Student: An arginine sits on a target helix just past a short, largely hydrophobic strand, and a 67-residue minibinder is modelled against both. The target is a DUF2185 domain-containing protein from Comamonadaceae.

Target sequence: MTWNFLQPRNLAVITTNRVVAGENEVLHVSHDEDDGGWQFLDGAAFAEADALVVGLGRMIDSDPTLAELADLPEGFVAKRRSKSDAWVRERRV

Starting binder: SRRLERIKLLVKRAASLDDLRDLVEYLRDQKGVSREEIAQGLEVRAGGDAAAYAEYAEIVREVWASR

Structure prediction before any mutation:
């Protein structure tokens, strides 16, 4: 698979224990304006203790449908209802 | 420092040893991040577990050797 992100595969990104465990799908993605960071979340509420750090490449390898978001600008969030639904992008306010 | 505290947080939350290796490689390449700062973060992650720290130290050695 071609790597389309501007960030390297080893960029540290935020996800949750439920996403890593495969219990929940990634449904909310943000590219943060303040530090250029990325979050890959299932959209459910989670405690700080549930947050995990993984490599960006691992996230994309585990769910190739995330590769579409390689051009998501800083300050934007992408959301979908399910893994089979299209992403809807919006600027975070 | 704020950078050291952030390194400690990231290192603590890495989901696996493979993710930790990715993180250490990434940090090695960041301007102003030292090997000593990474080692201090790994000490926090180890929490006094000498075997865990030894495993993390091996990752650091491998990452630096790959440069």
């Amino acid at each position: 698979m071609t790597w389309n992100f501007l960030q390297p595969r080893n960029l540290a990104v935020i996800t949750t224990n439920r996403v890593v465990a495969g219990e929940n799908e990634v449904l909310h993605v943000s590219h943060d304006e303040d530090d250029g960071g990325w979050q890959f979340l299932d959209g459910a509420a989670f405690a700080e203790a549930d947050a995990l750090v993984v490599g960006l490449g691992r996230m994309i390898d585990s769910d190739p449908t995330l590769a579409e978001l390689a051009d998501l600008p800083e300050g934007f969030v992408a959301k979908r209802r399910s893994k089979s639904d299209a992403w809807v992008r919006e600027r975070r306010v | 420092s704020r950078r050291l505290e952030r390194i400690k947080l990231l290192v603590k939350r890495a989901a696996s040893l493979d993710d930790l290796r990715d993180l250490v490689e990434y940090l090695r390449d960041q301007k102003g991040v030292s090997r000593e700062e990474i080692a201090q973060g790994l000490e926090v992650r180890a929490g006094g577990d000498a075997a865990a720290y030894a495993e993390y130290a091996e990752i650091v050695r491998e990452v630096w050797a790959s440069r």

How do they meet?

Tutor: That arginine is target R58. Binder D19, on helix 2, forms a salt bridge with it, and binder S16 adds a hydrogen bond. Binder R13 and A15 make backbone hydrogen bonds with V53 on the target strand. Elsewhere, binder Y26 lies against target P8, N10 and L11. The structures and binding effects are all calculated, and only experiments could confirm them.

Student: What does the first trial, R13H/A15V/D19E, do?

Tutor: It is predicted to diminish binding sharply. Binder R13, on helix 1, and A15, in the following loop, originally rest on target L52, while D19 contacts target V54, G55 and R58. The variant cannot be placed reliably on the target, so no single replacement can be blamed.

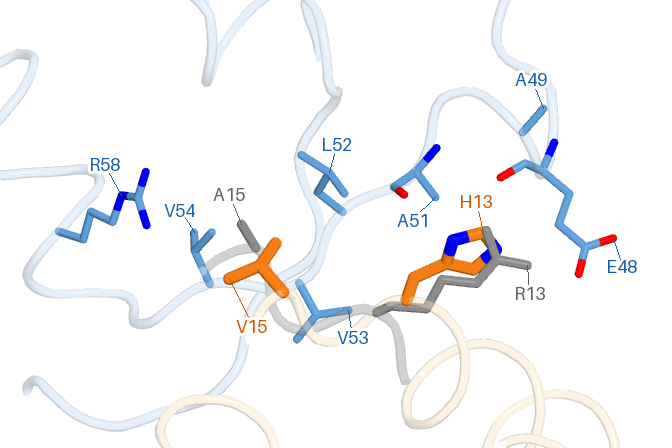
R13H and A15V near target L52, V53 and V54, with old side chains gray, new ones orange and target residues blue. Dashes in these pictures mark polar contacts in a single prediction; the text goes by what most predictions agree on, which may be fewer bonds.

Student: What about L10G, on helix 1?

Tutor: This replacement is predicted to diminish binding. Leucine and glycine both only graze target V53, so the contacts don't explain it. Glycine's flexibility may destabilize the helix.

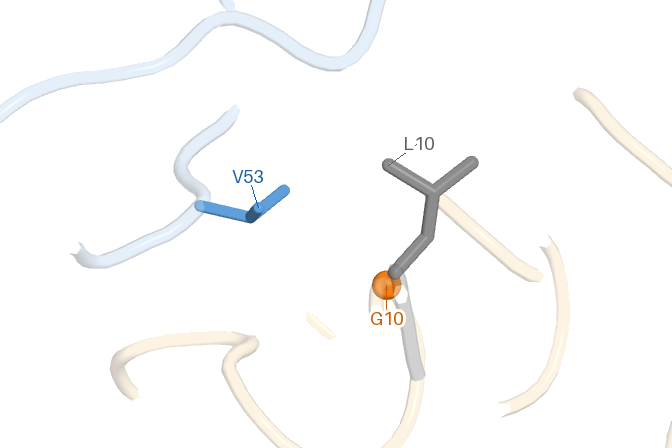
L10G beside target V53.

Student: And R13I/D19A/E25Y?

Tutor: Together they are predicted to diminish binding greatly, leaving no trustworthy model of the complex. Alanine cannot keep binder D19's salt bridge to target R58, a plausible cause. But the trial also puts a branched side chain by the target strand and a bulky ring near target N10.

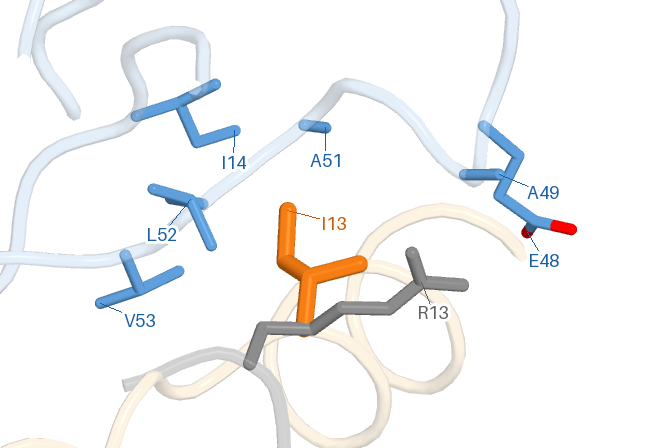
R13I with target E48, L52 and V53.

Student: How does L10A/R13K/A14G fare?

Tutor: It is predicted to diminish binding severely. All three binder positions start next to target V53, and their new placement is uncertain. Glycine might loosen the loop between the residues that bond to that backbone, though its effect isn't isolated.

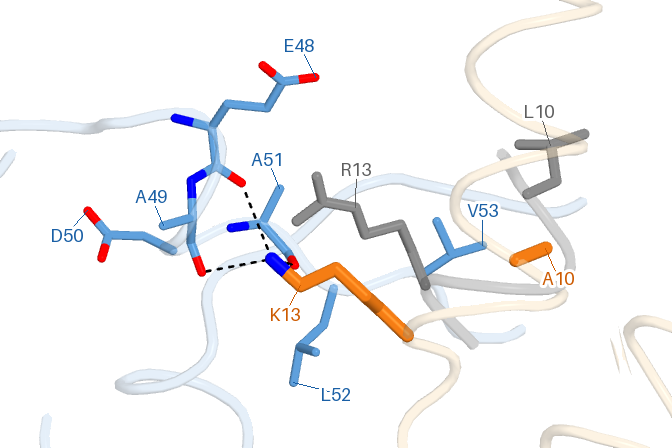
R13K and L10A near target E48, L52 and V53.

Student: What happens with R6E/D22N/E25A?

Tutor: That set is predicted to diminish binding by a wide margin. Binder R6, on helix 1, has a salt bridge with target D35, whereas the like-charged glutamate finds no lasting partner. On helix 2, N22 and A25 meet target N10 much as their predecessors do, but binder D19 stops packing against target R58. Either loss could contribute.

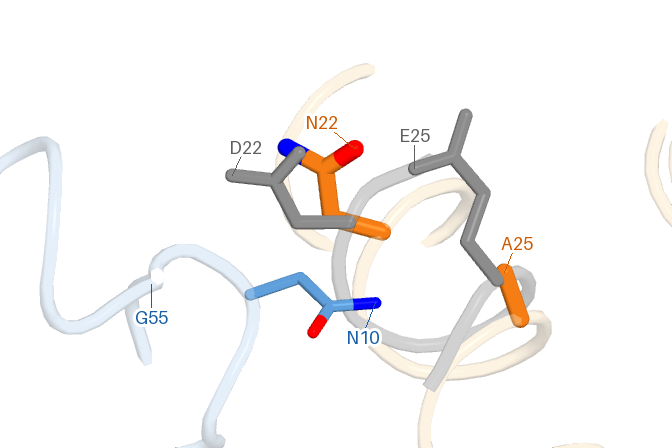
D22N and E25A with target N10 and G55.

Student: What is the result of L10F/R13E?

Tutor: The pair is predicted to diminish binding. Phenylalanine settles against target A12 and V53, a fuller contact than leucine makes. Glutamate keeps the backbone bond and packing with target V53 but loses L52. It also brings negative charge near target E48, and these changes may outweigh the added packing.

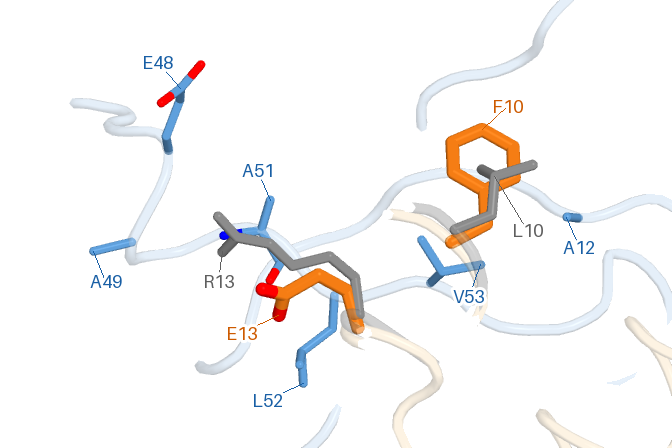
R13E and L10F among target A12, E48, L52 and V53.

Student: And A14I/D19Y?

Tutor: These replacements are predicted to diminish binding steeply, and no dependable bound arrangement emerges. Tyrosine removes the small, charged group that binder D19 offers target G55 and R58, while isoleucine adds bulk where the loop skims target V53. Either might spoil the fit.

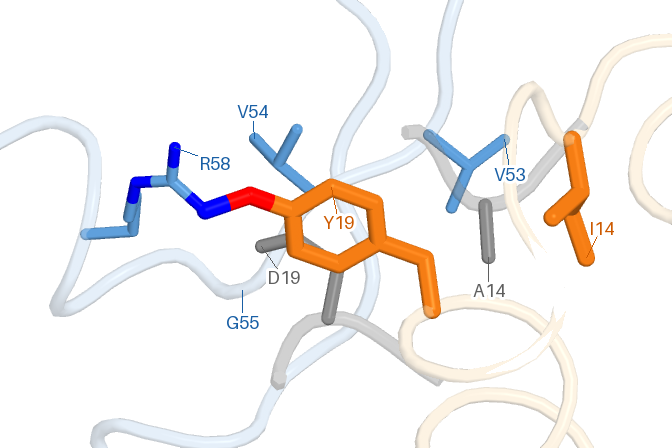
D19Y and A14I beside target V53, V54, G55 and R58.

Student: What does L10E/A14G/E25D do?

Tutor: It too is predicted to diminish binding greatly. The original residues only brush the target, L10 and A14 at V53 and E25 at N10, yet the variant has no reliable placement. Glycine in the loop is again a suspect, as is a charge beside hydrophobic V53.

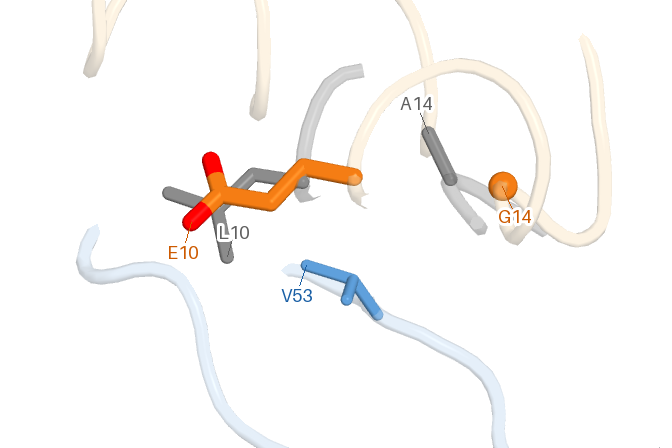
A14G and L10E next to target V53.

Student: How about E25H alone?

Tutor: That is predicted to diminish binding sharply. Histidine, like glutamate, makes only glancing contact with target N10. Elsewhere, binder L10 gains packing on target V53, and binder S16 loses its hydrogen bond to target R58. The binder may shift, but the local contacts don't account for so large an effect.

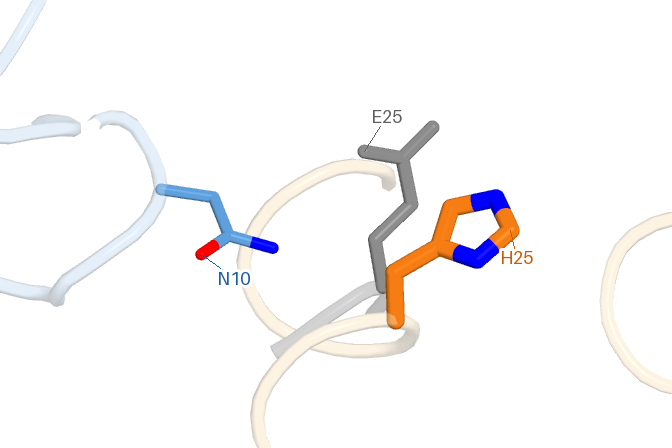
E25H beside target N10.

Student: And R13K by itself?

Tutor: It is predicted to boost binding, and this variant replaces the starting design as the incumbent. Lysine keeps the backbone bond and packing with target V53, gives up packing on L52, and gains a hydrogen bond to the backbone of target E48. Its compact ammonium tip may suit that carbonyl better than arginine's broad, flat end. This suggests that the trouble with L10A/R13K/A14G involves the other replacements.

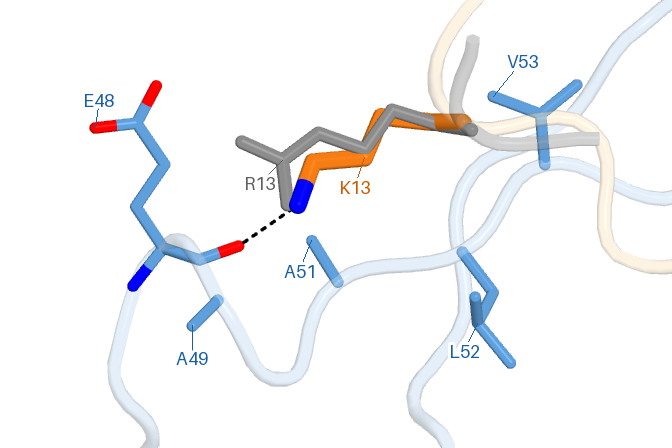
R13K with target E48, A51, L52 and V53.

Student: With K13 in place, what does D18G/S34T do?

Tutor: The pair is predicted to boost binding, so both join the incumbent. Binder D18, on helix 2, only grazes target R58, and glycine has no persistent contact. Loop position 34 has none as either serine or threonine. The contacts don't explain the gain, and this trial alone can't divide the credit.

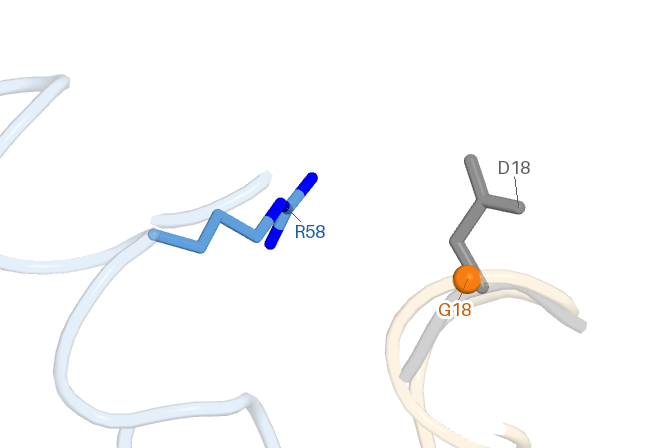
D18G near target R58.

Student: What about L10M/E25D?

Tutor: Predicted binding is essentially unchanged, and the incumbent stays. Methionine lightly touches target A12 as well as V53. Binder E25 now hydrogen-bonds to target N10 in the incumbent, and aspartate does likewise. Both replacements preserve their position's chemistry, which probably explains the tolerance.

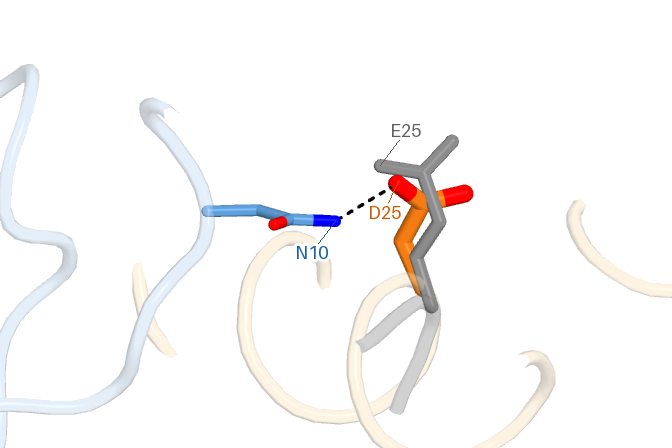
E25D beside target N10.

Student: And L10Q/A14G?

Tutor: This trial is predicted to diminish binding severely. Light contacts with target V53 give way to a complex too uncertain to interpret. Every trial containing A14G ends this way, but each also replaces binder L10, so a looser loop cannot be separated from the loss of leucine.

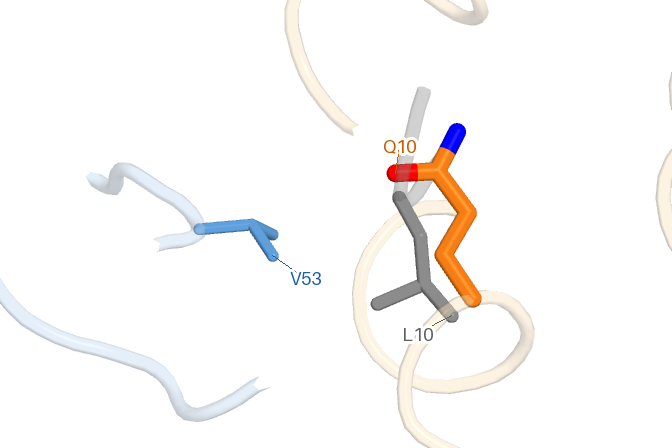
L10Q next to target V53.

Student: What does D19N do?

Tutor: It is predicted to diminish binding greatly. Asparagine still rests on target V54 but loses the hydrogen bond to G55 and both the packing and salt bridge with R58. Binder K13 also loses its bond to target E48 and its packing on V53, and binder A15 leaves target V20. New contacts appear, including binder L9 with target E48 and binder L10 with target I14. Removing the charge opposite R58 seems to let the interface slip.

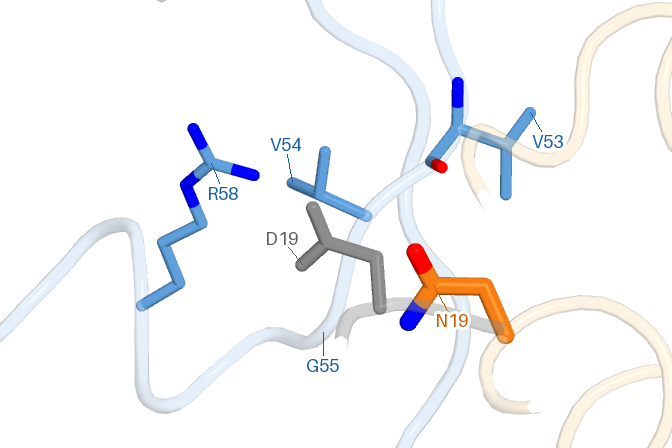
D19N with target V53, V54, G55 and R58.

Student: What about G18D, restoring the original residue?

Tutor: The reversal is predicted to diminish binding. Neither residue holds a contact with the target, but binder E25 loses its hydrogen bond to target N10. Since T34 stays, glycine itself appears helpful in this background, perhaps through how helix 2 sits.

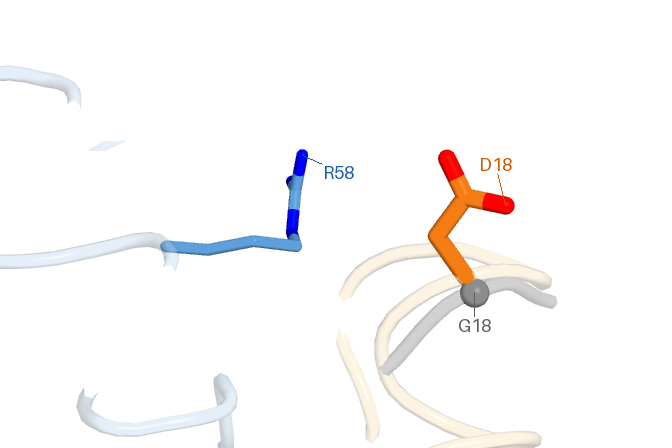
G18D near target R58.

Student: And V11I/G18D/D19N?

Tutor: The combination is predicted to boost binding and becomes the incumbent. Binder N19 gives up aspartate's contacts with target R58 but keeps the packing on V54 and the hydrogen bond to G55's backbone. Binder D18 now lies against R58, and binder D22 gains both packing and a salt bridge there, although E25 loses its bond to target N10.

G18D and D19N are each predicted to diminish binding alone, so the effects don't simply add. Neighboring aspartates plausibly take over D19's electrostatic job. Position 11, on helix 1, has no sustained target contact before or after. Isoleucine might adjust the binder's internal packing, but no trial isolates it.

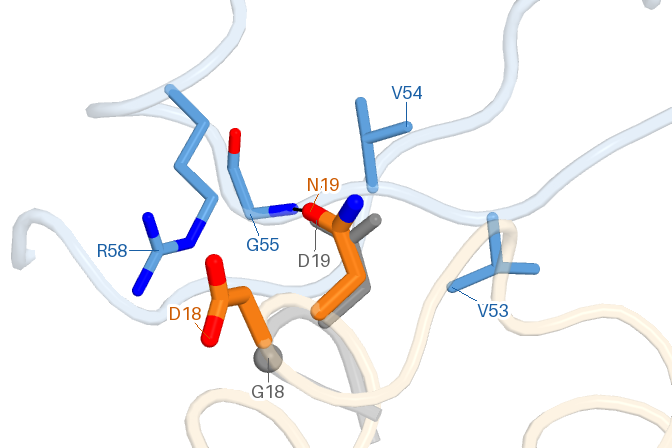
D19N and G18D beside target V54, G55 and R58.

Student: Which design comes out best overall?

Tutor: That one, carrying V11I/R13K/D19N/S34T, with position 18 back at aspartate. These replacements are predicted to boost binding greatly over the start, and the interface is modelled with confidence.

Final binder: SRRLERIKLLIKKAASLDNLRDLVEYLRDQKGVTREEIAQGLEVRAGGDAAAYAEYAEIVREVWASR

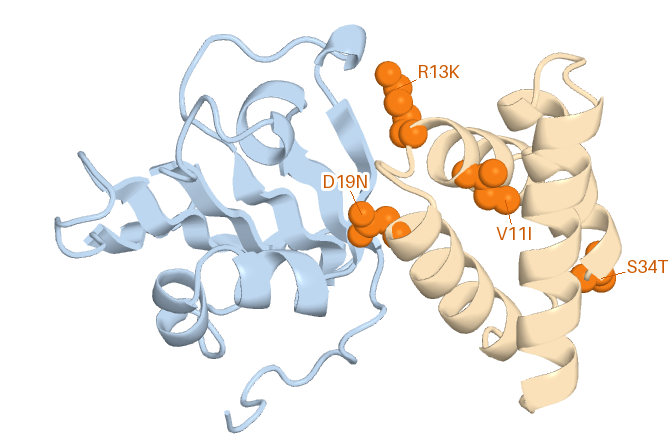
The whole final complex, with the target pale blue, the binder pale orange and side chains that differ from the start as orange spheres.

Student: So what does this target want from a binder?

Tutor: The predictions favor backbone pairing with target V53 through binder positions 13 and 15. Lysine suits 13, where it also reaches the backbone of target E48, and alanine at 15 fits against target V20 and L52. Position 10 seems to prefer a hydrophobic side chain such as leucine.

They also favor a small polar residue at 19, packing on target V54 and bonding to G55, along with a carboxylate for target R58, supplied by binder D19 or by D22 with D18 alongside. An acidic residue suits position 25. Binder Y26 covers the target loop at P8, N10 and L11, though no trial tests an alternative.

The predictions argue against glycine at 10, histidine at 25, and removing the charge at 19 while target R58 has no other acidic partner. Glycine at 14, bulky residues at 14 or 19, and glutamate at 6 or 13 also look risky, but that evidence comes only from combined replacements.